User: The target is 4-hydroxybenzoyl-CoA thioesterase from Marinomonas: MQGKVQIKVRGFHLDIFQHVNNARYLEFLEEGRWAFFDEFNIGDDLLKQGIIWAIVNINIDFKAEASFGDVLEIDTQFTKLGNRSITMKQRIVNIANDKLVVEADVTYVCFSKEHNGAIPLPDDYRKKIAQAIG

The starting binder is a nanobody, numbered sequentially along its chain: DVQLQASGGGSVQAGGSLRLSCVASQNIDTDDGMGWYRQVPGSQRERVALIVDDLTLYAGSVEGRFTISRDNAKNSIYLQMNNLKPEDSAVYYCRAKTSSDYWGQGTQVTVSS

Backbone model:
Amino acid sequence: MQGKVQIKVRGFHLDIFQHVNNARYLEFLEEGRWAFFDEFNIGDDLLKQGIIWAIVNINIDFKAEASFGDVLEIDTQFTKLGNRSITMKQRIVNIANDKLVVEADVTYVCFSKEHNGAIPLPDDYRKKIAQAIG
Amino acid sequence: DVQLQASGGGSVQAGGSLRLSCVASQNIDTDDGMGWYRQVPGSQRERVALIVDDLTLYAGSVEGRFTISRDNAKNSIYLQMNNLKPEDSAVYYCRAKTSSDYWGQGTQVTVSS
Repeated sequence: MQGKVQIKVRGFHLDIFQHVNNARYLEFLEEGRWAFFDEFNIGDDLLKQGIIWAIVNINIDFKAEASFGDVLEIDTQFTKLGNRSITMKQRIVNIANDKLVVEADVTYVCFSKEHNGAIPLPDDYRKKIAQAIG
Repeated sequence: DVQLQASGGGSVQAGGSLRLSCVASQNIDTDDGMGWYRQVPGSQRERVALIVDDLTLYAGSVEGRFTISRDNAKNSIYLQMNNLKPEDSAVYYCRAKTSSDYWGQGTQVTVSS
């Protein structure tokens, strides 16, 4: 199961070298993850149960630059499921030339406000995520 | 690179059983997904079973008849297929979904009436 969203590069995305600022890619990745969660109806129910998904690690590689007017496609998918953690793989591709711009692994841990710490994901959500991995 | 080798296919009468094996060339973390898929000519590949962490998931058409299992010491997953039906005839592929996507070469299962 894979989510996709497109972002067009604008002037306010650029640094002084006329390329997308590295910090902006983290924001693009976040938009990609939210588009995925919204499309597949994942996450809102966790907030209602007092459960917070917290990012504990992002491993990001910057493979190529992007410039004004480029259309970037952010691909998002689940790749790993542990008892308390979930890993998502994200890629950003420039659609005009199919060049890989960014590749990242994003790791979430499930936290409970009541327990003030990491908890196992509820079984129903683990099954949803397992189905999305396949 | 991970290489996957599937085996255990064959011909069997309806109602029979087969056990498929898939051996990975290296260890696959338990939080990575591994599974079995099947394909008949002219159709898309269909997920049959998935194992990730301690969870197992099955296609509705095989639930209660097929069991996926994992032996980490042997870098292997298995598919025990019981009460086989002619519609279970297909090429069965194993898959490992790590940060990359790895597929085995497939093993033919043929169930005759």

Model: All structures and binding outcomes here are computed predictions, untested by experiment.

User: The first candidate is Asp31→Glu in the binder's CDR1. Asp31 rests against target Lys80 and Leu81, with a salt bridge to the lysine and a backbone hydrogen bond to the leucine. Does the edit favour binding or disfavour it?

Model: It is predicted to favour it, and is carried forward. Glu31 keeps both Leu81 interactions and reaches target Gly82, but gives up Lys80. The longer side chain may sit more comfortably, though the contacts do not clearly explain the gain.

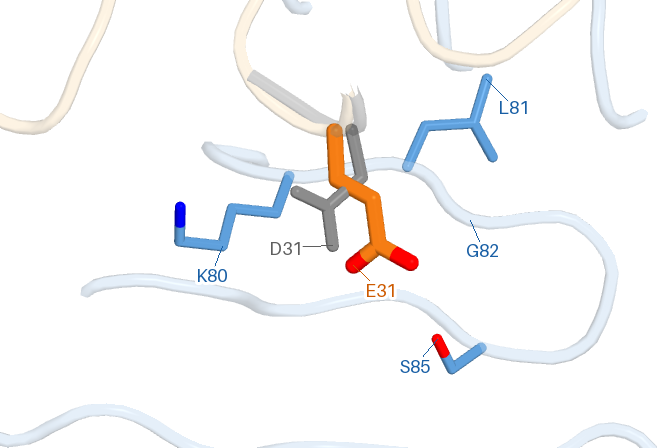
Asp31→Glu near target Lys80, Leu81 and Gly82, with the old side chain gray, the new one orange and target residues blue. These views use one predicted model apiece and draw its polar contacts as dashes; a bond that most other predictions lack is treated as absent in the text.

User: In CDR3, Ser99 only grazes target Lys89. Does the Ser99→Asp candidate outperform the best design so far?

Model: No, they are predicted to perform alike, so serine stays. Asp99 puts a negative charge near target Asp105, which may offset any attraction to Lys89.

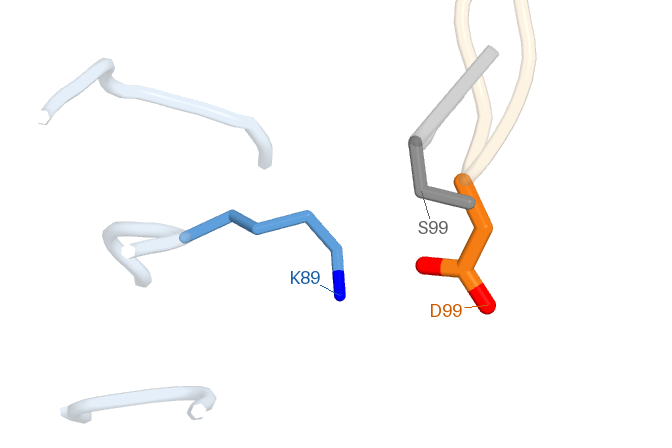
Ser99→Asp beside target Lys89.

User: Binder Lys97 lightly brushes target Gln77, Thr79 and Ile133. With Lys97→Glu, is binding tightened or loosened?

Model: Greatly loosened, by the look of the prediction, so lysine stays. No reliable binding arrangement emerges. Reversing the charge and shortening the side chain probably disturbs a site more important than its light contacts suggest.

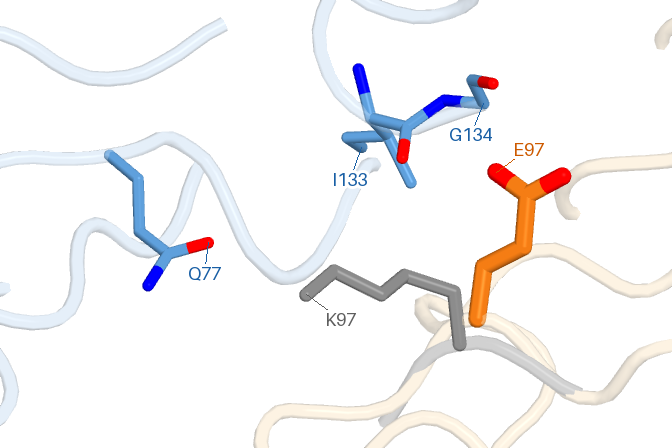
Lys97→Glu laid onto the earlier design's pose, near target Gln77, Ile133 and Gly134.

User: Back at Ser99, with its faint contact to target Lys89, how does Ser99→Trp compare with the best design so far?

Model: It is expected to bind comparably and is not kept. Trp99 lies against target Lys89, Glu103, Ala104 and Asp105, hydrogen-bonds to Glu103 and makes a backbone hydrogen bond to Lys89. Covering more of this charged patch apparently earns little.

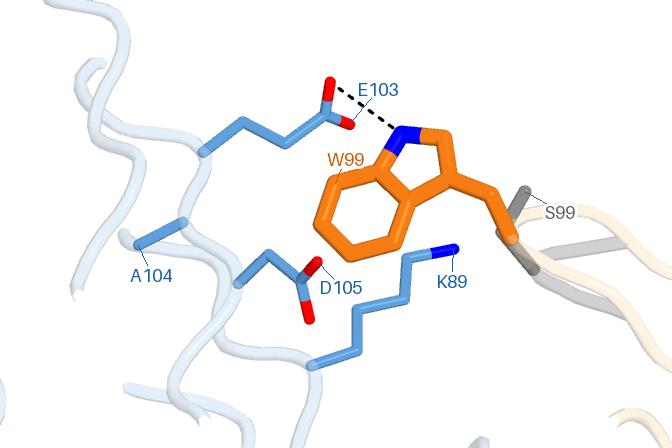
Ser99→Trp with target Lys89, Glu103, Ala104 and Asp105.

User: Binder Thr98 hardly reaches target Thr79. Does Thr98→Ser make this a better binder?

Model: No, predicted binding is about the same, and threonine stays. Ser98 has no lasting target contact, so the missing methyl group probably contributes little.

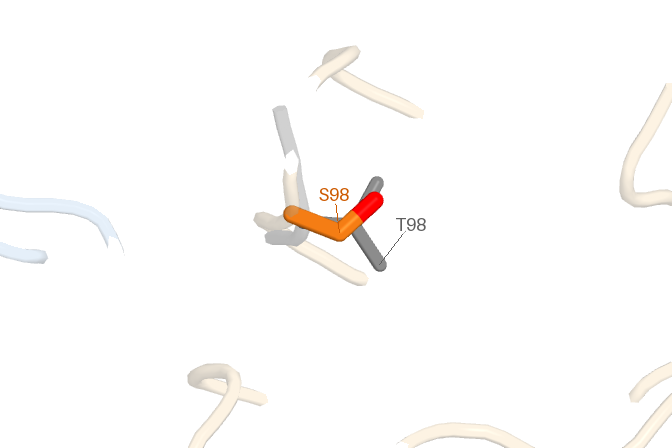
Thr98→Ser, with no target residue close enough to be drawn.

User: In CDR2, Leu50 sits against target Gly134. Is the Leu50→Phe candidate a stronger binder than the best design so far, or a weaker one?

Model: A much stronger one in the prediction, so Phe50 joins Glu31. It contacts target Ile133 as well as Gly134. The broad ring likely covers this nonpolar spot more fully, helped by glycine having no side chain in the way.

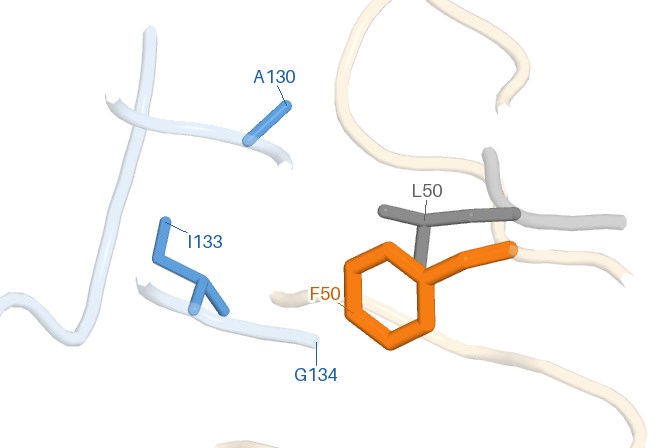
Leu50→Phe near target Ala130, Ile133 and Gly134.

User: Binder Asp29 forms a salt bridge with target Lys80. Does Asp29→Tyr favour binding or disfavour it?

Model: It disfavours predicted binding and is dropped. Tyr29 finds no stable partner, binder Glu31 loses contact with target Gly82, and binder Asp32 stops packing against Lys80. The salt bridge may help position the whole loop.

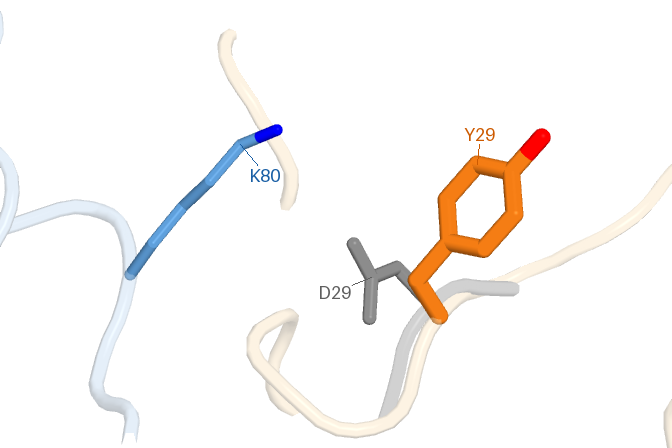
Asp29→Tyr beside target Lys80.

User: Next, Phe50→Pro comes with Ser99→Asp. Phe50 covers target Ile133 and Gly134, while Ser99 now touches target Lys89 and makes a backbone hydrogen bond to it. Does this candidate outperform the best design so far?

Model: No, it is predicted to underperform badly, with no dependable placement on the target, and neither edit is kept. Asp99 alone makes little difference in the earlier candidate, so proline is the likelier cause. It removes the aromatic ring and may distort the binder's strand.

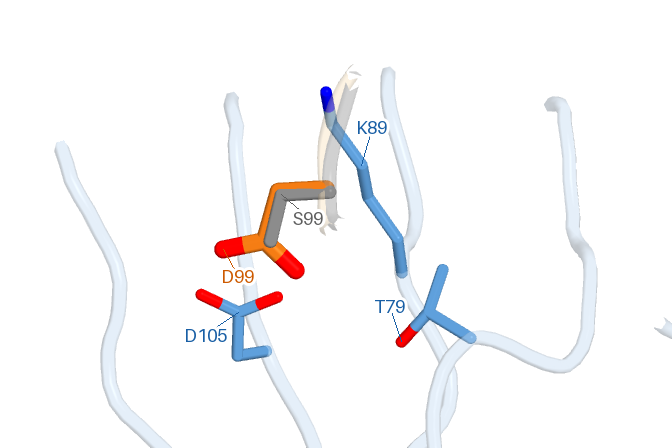
Ser99→Asp laid onto the earlier design's pose, near target Thr79, Lys89 and Asp105.

User: Binder Leu55 leans on Arg126 and Lys127 in a target helix. With Leu55→Trp, is binding tightened or loosened?

Model: Sharply loosened, going by the prediction, so leucine stays. The complex is too uncertain to assign contacts. Tryptophan may simply be too bulky to fit against the helix.

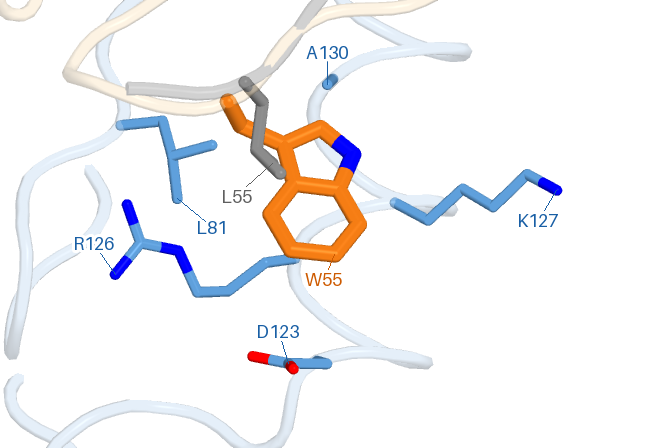
Leu55→Trp near target Leu81, Arg126, Lys127 and Ala130.

User: Binder Asp32 lies against target Lys80 and forms a salt bridge with it. Following Asp32→Tyr, how does the candidate compare with the best design so far?

Model: It is predicted to bind better, and Tyr32 is carried forward. It spans target Thr79 and Lys80, while binder Asp29 and Glu31 also gain packing against that lysine. With those acids nearby, a ring along the lysine's hydrocarbon stem may be worth more than another negative charge.

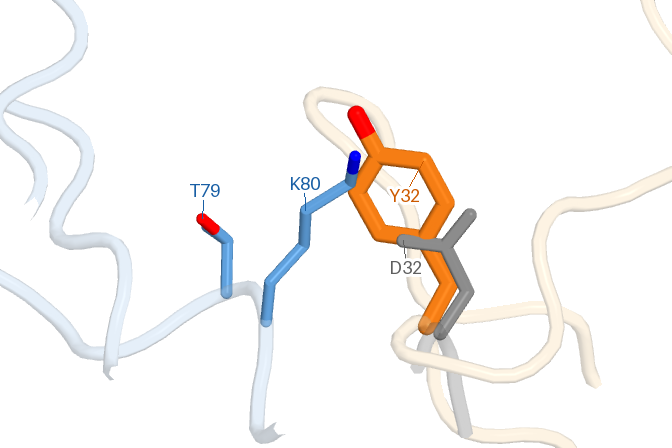
Asp32→Tyr with target Thr79 and Lys80.

User: Phe50 still meets target Ile133 and Gly134, and Ser99 meets target Lys89. Do Phe50→Leu and Ser99→Tyr together make a better binder?

Model: No, a worse one as modelled, and both are dropped. Leu50 touches target Ala130 and Gly134, but both it and binder Lys97 lose Ile133. Tyr99 contacts target Lys89 and hydrogen-bonds to Asp105, and binder Leu55 gains target Lys127. Losing the ring at 50 is the likely cost, given the earlier comparison of leucine and phenylalanine.

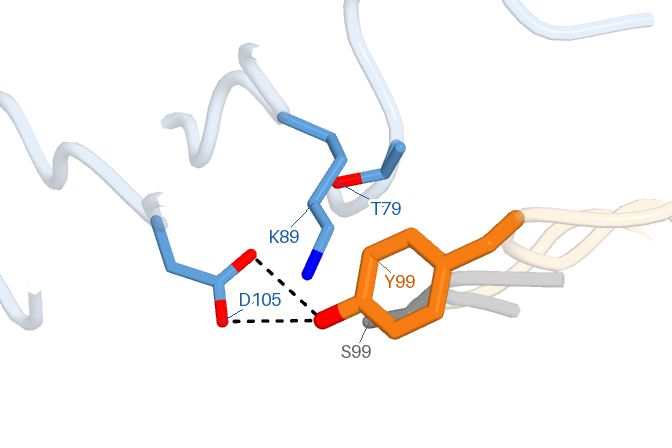
Ser99→Tyr near target Thr79, Lys89 and Asp105.

User: Binder Glu31 now touches target Lys80, Leu81 and Gly82, with its backbone bonded to Leu81. Is the Glu31→Thr candidate stronger or weaker than the best design so far?

Model: Neither; computed binding is equivalent, and glutamate stays. Thr31 retains all but the Gly82 contact. Binder Leu55 gains target Lys127, while binder Asp29 and Ser99 lose packing against target Lys80 and Lys89, respectively. A charge at 31 appears dispensable.

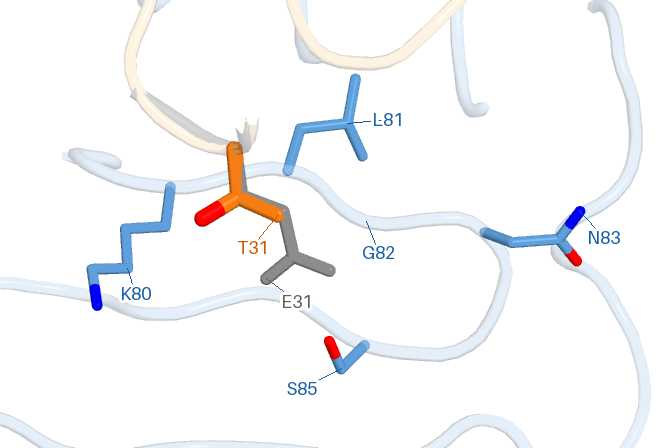
Glu31→Thr near target Lys80, Leu81 and Gly82.

User: Starting from those same Glu31 contacts, does Glu31→Trp favour binding or disfavour it?

Model: The prediction disfavours it, so glutamate stays again. Trp31 keeps the same partners and backbone bond, but binder Asp29 loses its packing against target Lys80. That also happens with threonine, so the contacts do not explain the decline; the large ring may crowd the loop.

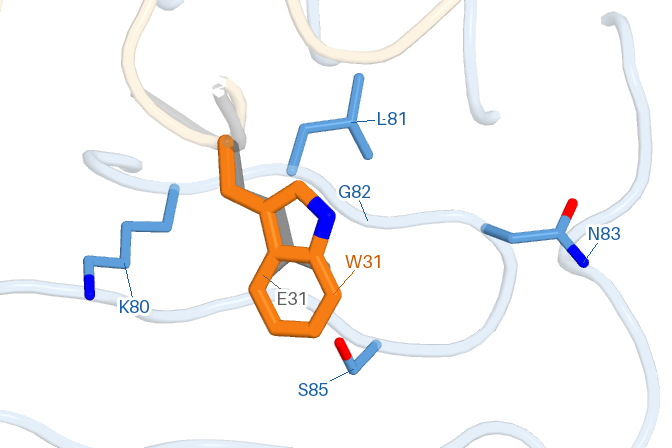
Glu31→Trp near target Lys80, Leu81 and Gly82.

User: Now Asp53→Asn comes with Leu55→Val. Asp53 touches target Gly82 and forms a salt bridge with target Arg126, which Leu55 also contacts. Does this candidate outperform the best design so far?

Model: Yes, it is predicted to, and both edits are kept. Asn53 trades its old contacts for hydrogen bonds to target Asn83 and the Leu81 backbone. Val55 nestles among target Leu81, Arg126 and Ala130, although binder Asp29 loses packing against target Lys80. A neutral hydrogen-bond donor and a compact hydrophobic group may fit more closely here, but neither edit can be credited alone.

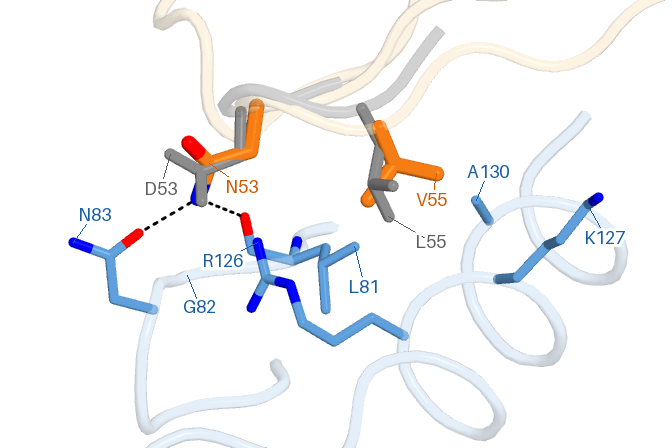
Asp53→Asn and Leu55→Val near target Leu81, Asn83, Arg126 and Ala130.

User: Binder Asp29 retains its salt bridge to target Lys80, and Thr98 skims target Thr79. With Asp29→Trp and Thr98→Ser, is binding tightened or loosened?

Model: Loosened a great deal, as modelled, and neither is kept. Trp29 has no persistent contact, and Ser98 only brushes target Gln77 and Thr79. Binder Glu31 loses target Lys80 and Leu81, including the backbone bond. Since Ser98 alone changes little and Tyr29 also hurts, removing Asp29 probably unsettles CDR1.

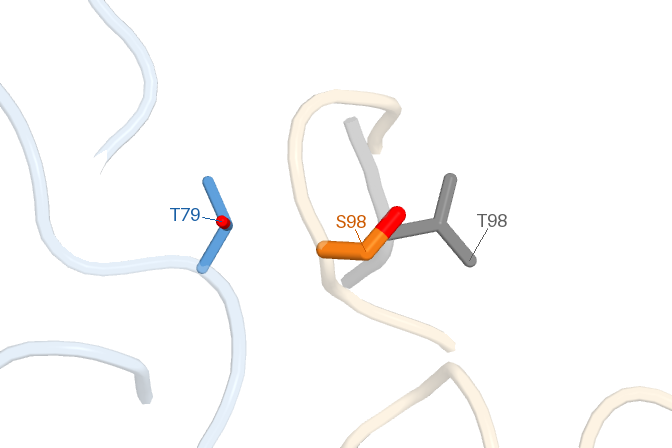
Thr98→Ser beside target Thr79.

User: Binder Lys97 now hydrogen-bonds to target Gln77 and rests on Ile133, while Ser99 touches target Lys89. Following Lys97→Arg and Ser99→Asn, how does binding compare with the best design so far?

Model: It is predicted to be comparable, so neither is adopted. Arg97 keeps both contacts and adds a hydrogen bond to the backbone of target Phe78. Asn99 keeps Lys89 and bonds to target Asp105. The added bonds may only repay the cost of displacing water.

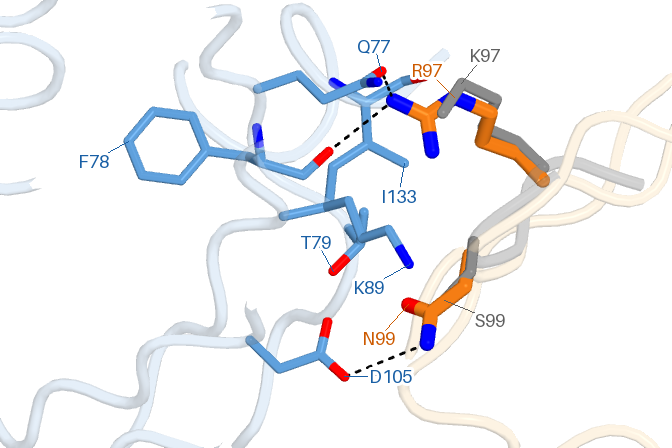
Lys97→Arg and Ser99→Asn near target Gln77, Phe78, Lys89, Asp105 and Ile133.

User: Which design is best overall?

Model: The one carrying Asp31→Glu, Asp32→Tyr, Leu50→Phe, Asp53→Asn and Leu55→Val. Its interface is confidently modelled, and it is predicted to bind far better than the start: DVQLQASGGGSVQAGGSLRLSCVASQNIDTEYGMGWYRQVPGSQRERVAFIVNDVTLYAGSVEGRFTISRDNAKNSIYLQMNNLKPEDSAVYYCRAKTSSDYWGQGTQVTVSS

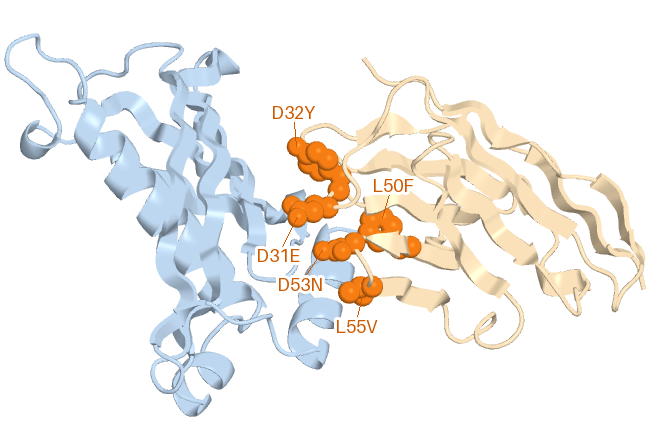
The final complex, with the target pale blue, the binder pale orange and side chains that differ from the start as orange spheres.

User: What does this target want from a binder?

Model: Along the target strand from Thr79 to Leu81, the predictions favour binder Asp29 paired with Lys80, tyrosine at 32, and glutamate or threonine at 31 with its backbone bonded to Leu81. In CDR2, they favour phenylalanine at 50 over target Ile133 and Gly134, and Asn53 together with a compact Val55. Binder position 97 suits a long, positive side chain reaching target Gln77 and Ile133.

Unedited binder residues complete the modelled interface: Tyr37, Arg47 and Arg95 bond to the backbone of target Gly134, Asp54 pairs with target Arg126, and Val52 and Leu57 cover target Ala130.

The predictions argue against aromatics at 29, tryptophan at 31 or 55, glutamate at 97 and, probably, proline at 50. Extra contacts from position 99 bring no evident predicted gain.